The chemical problem at this site was how to cover a largely nonpolar patch, built from aromatic, aliphatic and proline side chains, while accommodating the charged residues beside it. The target was a polymerase nucleotidyl transferase domain-containing protein from the bacterial candidate phyla, and the binder was a 64-residue helical miniprotein. All structures here were computed, and every verdict on binding is a prediction from the modelled interface, not a measurement.

Target sequence: MRKINETEIKGKDLEPIFELKKRLKEEFPDVGIILYGSKVRGDDEEFSDIDLLILLDGEINSKLKEKVIGIAYDVELKYDVVFSIIVENREFWNSPLAETMPLHWNIDKEGVLL

Starting binder: QSEEELLAKIFKKVYELLIKKGLTDLESAIDILREVVKEYTDDEDIPNKAIELFAKYFERYFKV

Backbone model:
């Protein structure tokens, strides 16, 4: 995976992405945040979603997902962007089973660790 | 080999076949999964475990 400064991400998307990273790290210090999809590839349309994988330790229940989505929603409103968020357990994401999935293949190829 | 490694091999084969055949629905995926499991194990407990686990993640991670 690459660092964000090694990508062709449009400048208008950088500020909301870094703001989201800041807020998520404040709530979840060990959070993993991976950007993928059209924004990383540079083939995005003007209003394409910003695709993010959020990795956290422990059980990924509905309350945890709602908290992550709520933080993201505040950033969406502030910057007029749309995030598409998957929240997943870090240990599962690093497992052999997760590696079999096409989304995992795509993120391995193009993902940007924030 | 561990059960997780066995299931990973099975799931990888299933996803490869789904992509090759252009199939995207869970029912087709489960039909393929039942046949693929037979190629990898005779353990009668594995098919149901595989179906349950596969279905849990299918819709989230196959819609790319």
């Amino acid at each position: 995976m690459r660092k964000i400064n090694e990508t062709e991400i449009k400048g208008k998307d950088l500020e909301p992405i870094f703001e989201l990273k800041k807020r998520l790290k404040e709530e979840f210090p060990d959070v993993g945040i991976i950007l993928y999809g059209s924004k990383v590839r540079g083939d995005d349309e003007e209003f394409s979603d910003i695709d993010l994988l959020i990795l956290l330790d422990g059980e990924i229940n509905s309350k945890l997902k709602e908290k992550v989505i709520g933080i993201a929603y505040d950033v969406e409103l502030k910057y007029d962007v749309v995030f598409s968020i998957i929240v997943e357990n870090r240990e599962f994401w690093n497992s052999p089973l997760a590696e079999t999935m096409p989304l995992h293949w795509n993120i391995d190829k193009e993902g940007v660790l924030l | 080999q561990s059960e997780e490694e066995l299931l990973a091999k099975i799931f990888k084969k299933v996803y490869e076949l789904l992509i090759k055949k252009g199939l995207t629905d869970l029912e087709s995926a489960i039909d393929i999964l039942r046949e693929v499991v037979k190629e990898y194990t005779d353990d009668e407990d594995i098919p149901n475990k595989a179906i349950e686990l596969f279905a849990k993640y299918f819709e989230r991670y196959f819609k790319v």

In the starting model, binder helix 1 laid Glu4, Ala8, Phe11, Lys12, Tyr15 and Ile19 along the target stretch from Pro96 to Trp105. From helix 3, Tyr57 and Tyr61 met target Phe92, and Arg60 paired with target Glu88. Below, "the template" means the best design at that point, from which each variant was made.

## Variant 1: A8R, Y61I

A8R with Y61I came out behind the starting design in the prediction. Binder Ala8 had rested on target Pro96, while Tyr61 had hydrogen-bonded to target Glu88 and nestled against Phe92, Trp93, Met101 and Leu103. The variant could not be placed reliably. Losing the tyrosine's ring and hydroxyl was a plausible cause, but so was crowding by arginine.

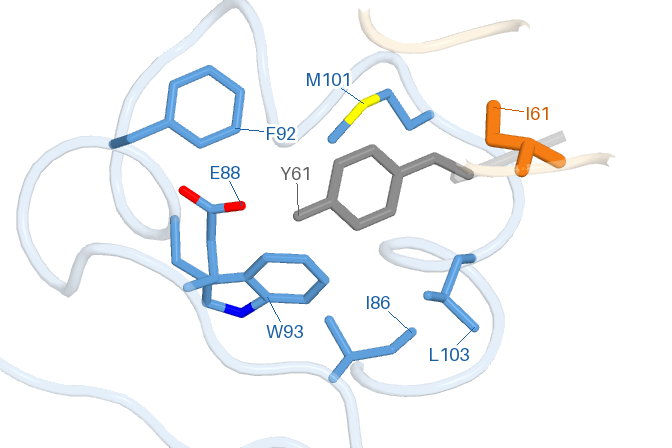
Y61I laid onto the template's pose near target Glu88, Phe92 and Trp93, with the old side chain gray, the new one orange and target residues blue. Each close-up shows one of several predicted models, with close polar atoms joined by dashes; a bond that most other predictions lack is treated as absent in the text.

## Variant 2: E4R, L7G, I19V, Y61R

The combination of E4R, L7G, I19V and Y61R was predicted to bind worse. In the template, binder Glu4 lay against target Pro96 and Leu97, Leu7 grazed Leu97, and Ile19 met Trp105. No dependable complex emerged. Arginine may have suited Tyr61's mostly nonpolar surroundings poorly, and glycine may have loosened helix 1.

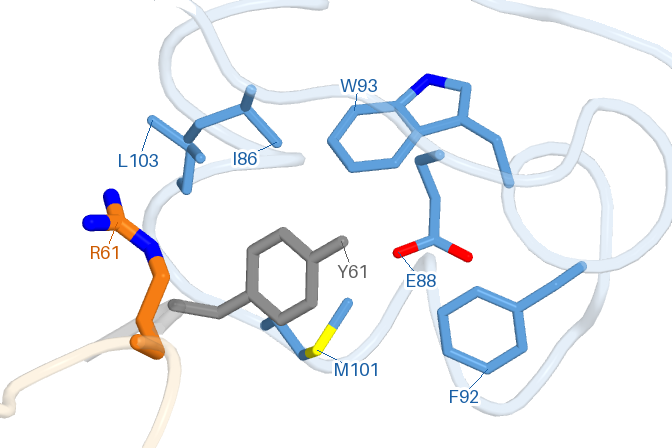
Y61R laid onto the template's pose, with target Glu88, Trp93 and Leu103.

## Variant 3: Y61W

On its own, Y61W was predicted to be damaging, and the binder's placement became uncertain. Tryptophan is bulkier than tyrosine and lacks the hydroxyl suited to hydrogen bonding with target Glu88, so aromatic character alone was apparently not enough.

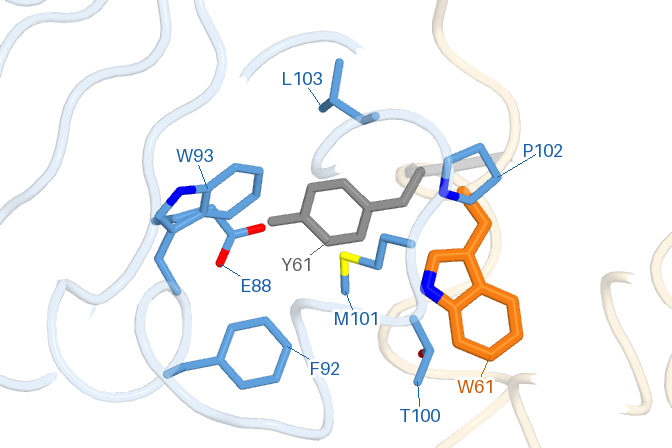
Y61W among target Glu88, Phe92, Trp93 and Met101.

## Variant 4: K12R, L53F

K12R and L53F were predicted to be tolerated, leaving the template unchanged. Arginine at binder position 12 leaned on target Thr100 as lysine had. Binder Phe53 made fuller contact with target Leu97, which leucine had only brushed, but the pair brought no clear gain.

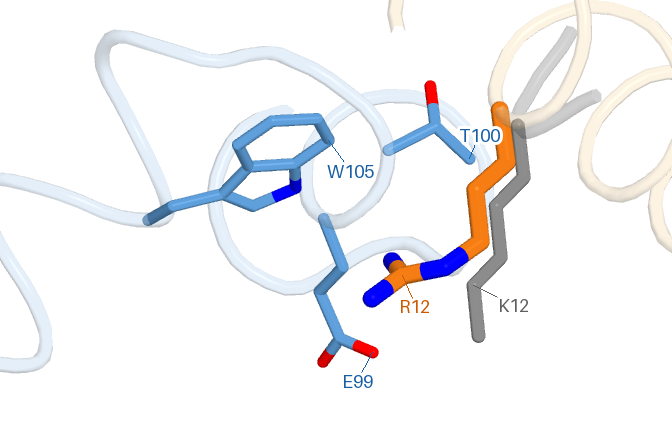
K12R beside target Glu99, Thr100 and Trp105.

## Variant 5: Y57E

Y57E fell behind in the prediction. Binder Tyr57 had sat against target Phe92, and the variant had no trustworthy docking. Glutamate probably failed to cover that aromatic ring, and its charge is costly to shield from water.

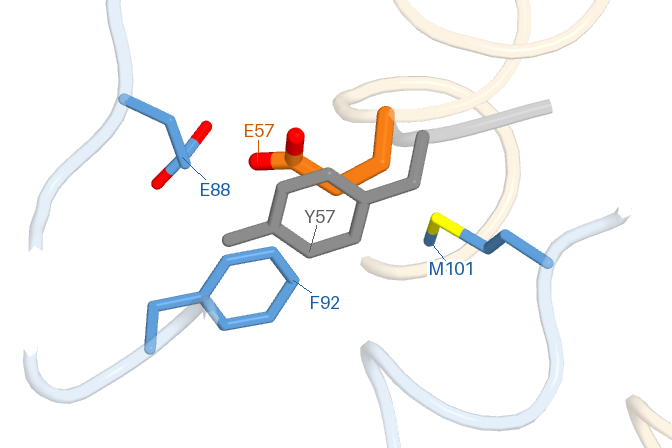
Y57E near target Glu88, Phe92 and Met101.

## Variant 6: A8V, F62Y

A8V with F62Y came out far ahead in the prediction and became the template. Where binder Ala8 had reached only target Pro96, valine also engaged Leu97 and Thr100. Binder Tyr62 kept the phenylalanine's contact with target Pro102. Elsewhere, binder Phe11 and Tyr57 both gained target Met101, while Glu4 lost Leu97. Valine's extra methyl groups plausibly filled a gap, although neither mutation was tested alone.

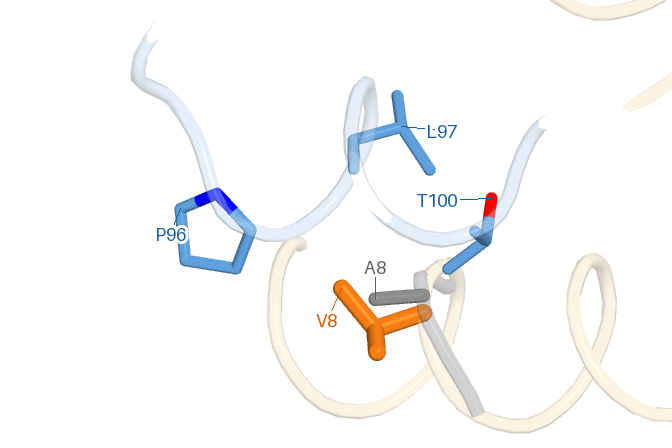
A8V against target Pro96, Leu97 and Thr100.

## Variant 7: L7Q, F11L, Y15Q, Y61I

Together, L7Q, F11L, Y15Q and Y61I were predicted to bind far worse than the new template. Binder Leu7 had been marginal, but Phe11 had covered target Leu97, Thr100 and Met101, and Tyr15 had covered Met101, Pro102 and Trp105. Binder Tyr61 had hydrogen-bonded to target Glu88 and, backbone to backbone, to Leu103. No reliable arrangement remained, probably because so much aromatic surface went at once.

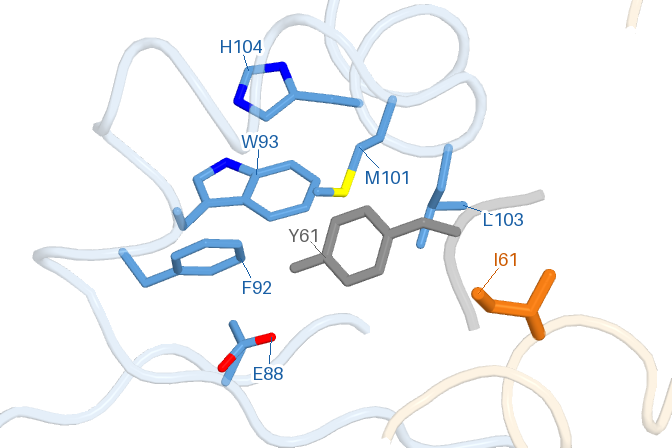
Y61I laid onto the template's pose, near target Glu88, Met101 and Leu103.

## Variant 8: F11A, K12R, Y57I, R60A

The prediction put F11A, K12R, Y57I and R60A far behind, without a credible binding geometry. These mutations removed the binder's Phe11 and Tyr57 rings from around target Met101, along with Arg60's salt bridge to target Glu88. K12R, earlier part of a tolerated pair, seemed the least likely culprit.

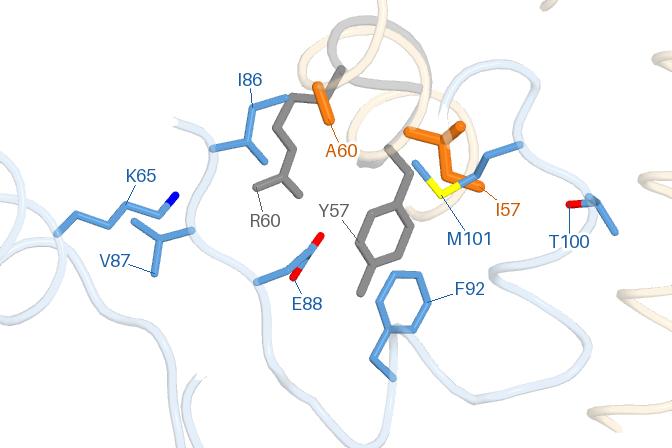
R60A and Y57I with target Lys65, Glu88, Phe92 and Met101.

## Variant 9: F11M, Y15K, L53G, R60Y

F11M, Y15K, L53G and R60Y were jointly predicted to be severely damaging. The new contacts could not be established. Binder Phe11 and Tyr15 lost their rings, Leu53 lost the side chain that had met target Leu97, and Arg60 lost the charge that had paired with target Glu88. Any of these could have contributed.

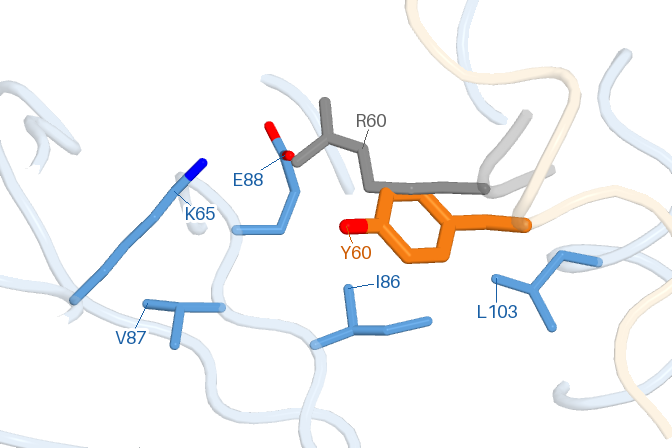
R60Y near target Lys65, Ile86 and Glu88.

## Variant 10: K49E

K49E was predicted to bind worse. Neither lysine nor glutamate at this position on binder helix 3 touched the target consistently, so the contacts did not explain the result.

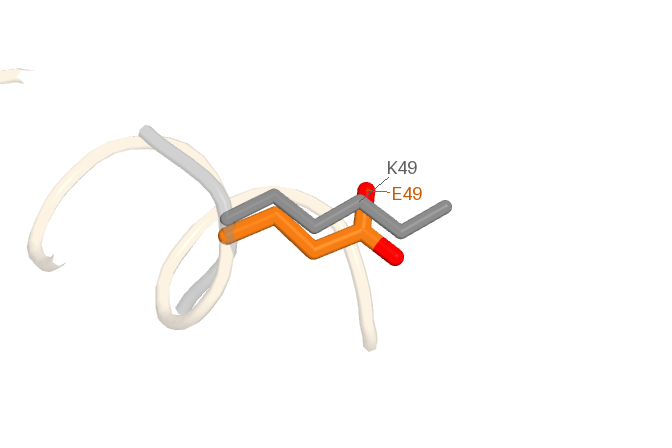
K49E, with no target residue close enough to draw.

## Variant 11: F11K

With F11K alone, the design came out far behind in the prediction and had no well-defined position on the target. Binder Phe11 had lain over target Leu97, Thr100 and Met101. Lysine presumably supplied less packing surface and brought a charge that none of those residues could balance.

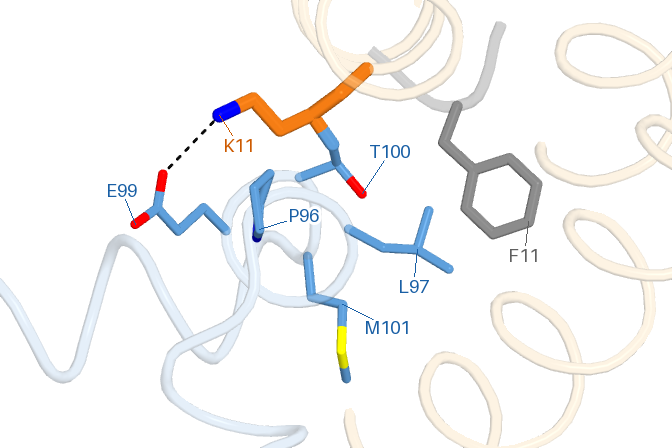
F11K near target Leu97, Thr100 and Met101.

## Variant 12: F11R

F11R was predicted to bind far worse, again with no convincing placement. Arginine's flat guanidinium group can stack somewhat like a ring, but it is still charged. The result suggested that target Leu97 and Met101 needed a nonpolar partner.

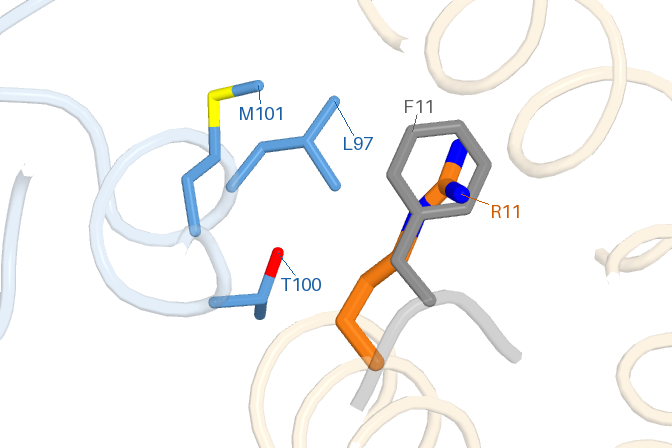
F11R beside target Leu97, Thr100 and Met101.

## Variant 13: R60K

R60K was predicted to be advantageous and was carried forward. Binder Arg60 had formed a salt bridge with target Glu88, but had also sat near the like charge of target Lys65. Lysine kept the bridge, no longer approached Lys65 closely, packed against target Ile86 and hydrogen-bonded to the backbone of Val87. Its compact charged tip probably fitted this strand better.

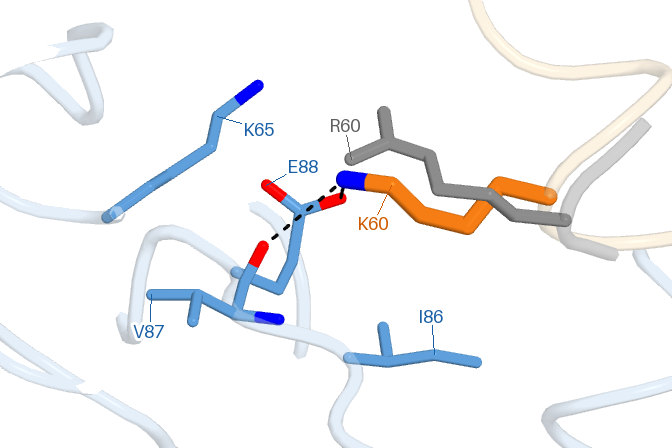
R60K with target Lys65, Ile86, Val87 and Glu88.

## Variant 14: K12R, E16R, P47L, K63Q

The set K12R, E16R, P47L and K63Q came out ahead in the prediction, and all four entered the template. Binder Arg12 settled onto target Thr100, which Lys12 had only skimmed in the preceding template. Binder Gln63 picked up faint contact with target Tyr36, Ile86 and Leu103, where lysine had made nothing lasting. Positions 16 and 47 had no steady contact before or after. The gain could not be assigned to any one mutation.

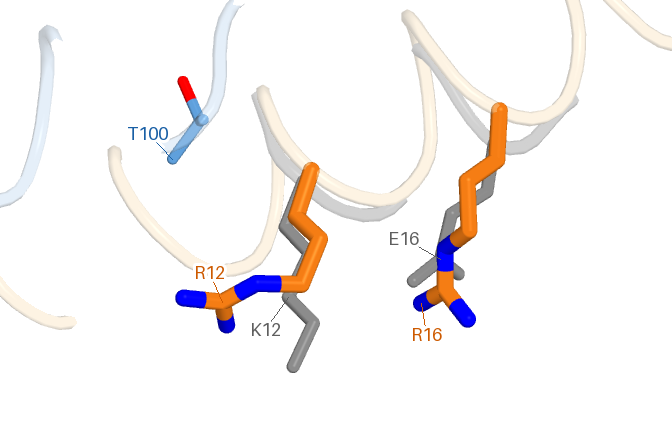
K12R and E16R, with target Thr100.

## Variant 15: K49E

On this template, K49E came out level in the prediction and was not adopted. Binder position 49 still made no regular contact with the target. The contacts gave no reason why the same charge reversal had been costly in the earlier background.

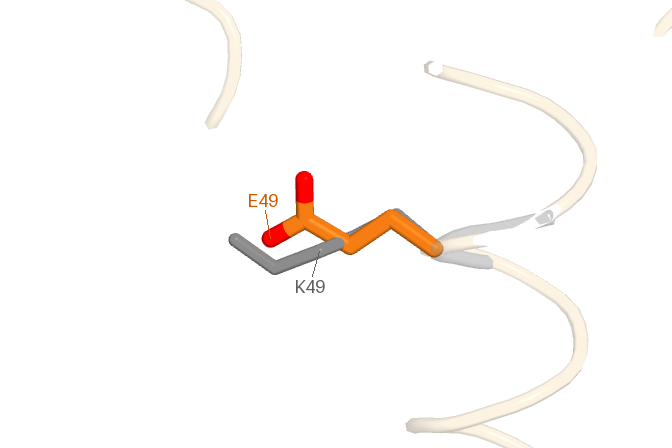
K49E on the binder, with no target residue within drawing range.

## Variant 16: E4Q, L53R

Pairing E4Q with L53R was predicted to be strongly damaging. Binder Gln4 grazed target Pro96 as glutamate had, while Arg53 kept a light touch on target Leu97 and added one on Phe92. Binder Lys60 also ended up near target Lys65. A charge beside nonpolar residues, plus that repulsion, could have been responsible, although E4Q could not be excluded.

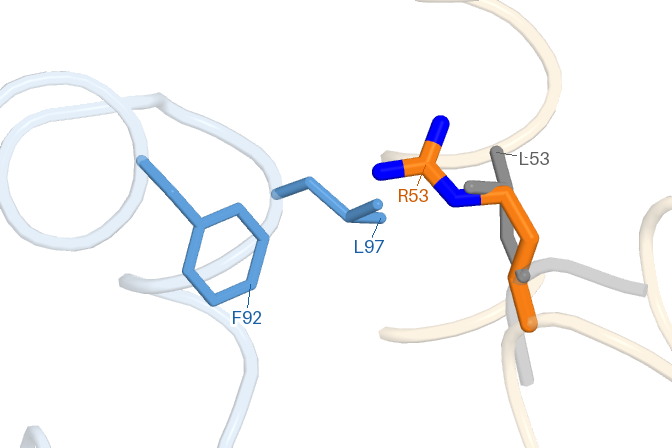
L53R beside target Phe92 and Leu97.

## Variant 17: Q1M, L6I

Q1M and L6I left predicted binding about the same and were not kept. Neither binder position engaged the target steadily before or after, consistent with the neutral result.

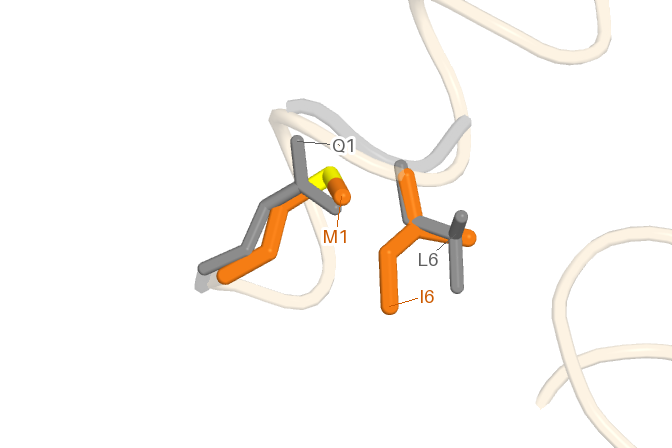
Q1M and L6I, with no target residue near enough to show.

## Variant 18: V8W

V8W dropped far behind in the prediction. Tryptophan retained target Pro96 and Leu97 but lost Thr100. Binder Phe11 also lost target Met101, Arg12 lost Thr100, and Lys60 came near the like-charged target Lys65. New packing of binder Ile19 on target Pro102, and of Leu53 on Leu97, did not compensate. The large ring seemed to have shifted the binder on the patch.

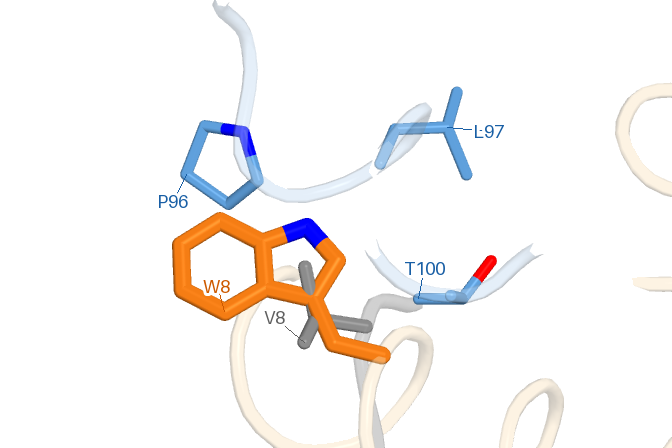
V8W with target Pro96, Leu97 and Thr100.

## Variant 19: L7I

L7I was predicted to be tolerated, and the template stood. Both isomers only brushed target Leu97, so the branching of this binder side chain apparently mattered little.

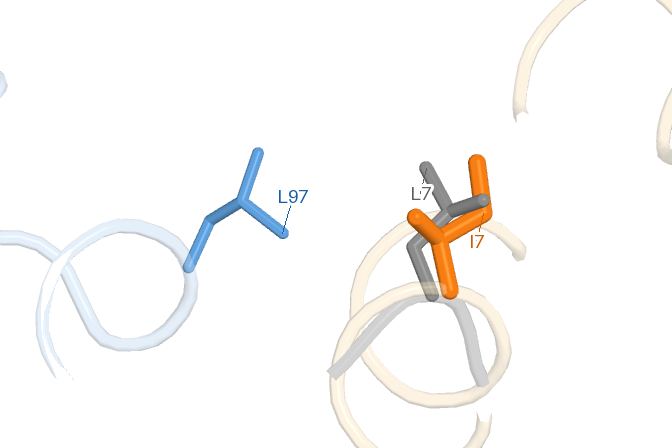
L7I near target Leu97.

## The final design and what the target favored

The best design was variant 14, which carried A8V, K12R, E16R, P47L, R60K, F62Y and K63Q. It was predicted to bind far better than the starting design, and its interface was modelled with confidence.

Final binder: QSEEELLVKIFRKVYRLLIKKGLTDLESAIDILREVVKEYTDDEDILNKAIELFAKYFEKYYQV

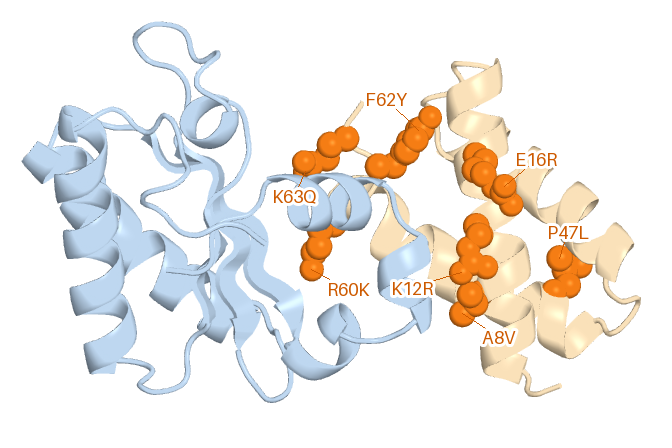
The final complex, with the target pale blue, the binder pale orange and side chains that differ from the start as orange spheres.

The predictions favored an aromatic binder face over the target's nonpolar patch. On helix 1, Phe11 covered target Leu97, Thr100 and Met101, while Tyr15 covered Met101, Pro102 and Trp105, with Ile19 also on Trp105. Binder Tyr57 met target Phe92 and Met101, Tyr62 met Pro102, and Tyr61 combined broad packing with hydrogen bonds to Glu88 and the Leu103 backbone. Single mutations supported keeping Phe11, Tyr57 and Tyr61, whereas Tyr15 was only changed in combination.

Around those rings, the predictions favored a small branched residue, valine, at binder position 8, and lysine at 60 to pair with target Glu88 while staying clear of Lys65. Binder Arg12 on target Thr100 belonged to a favorable set, without separate evidence. They argued against charge at binder positions 11 and 57 and possibly 53, against tryptophan at 8 or 61, and against stripping several interface rings at once.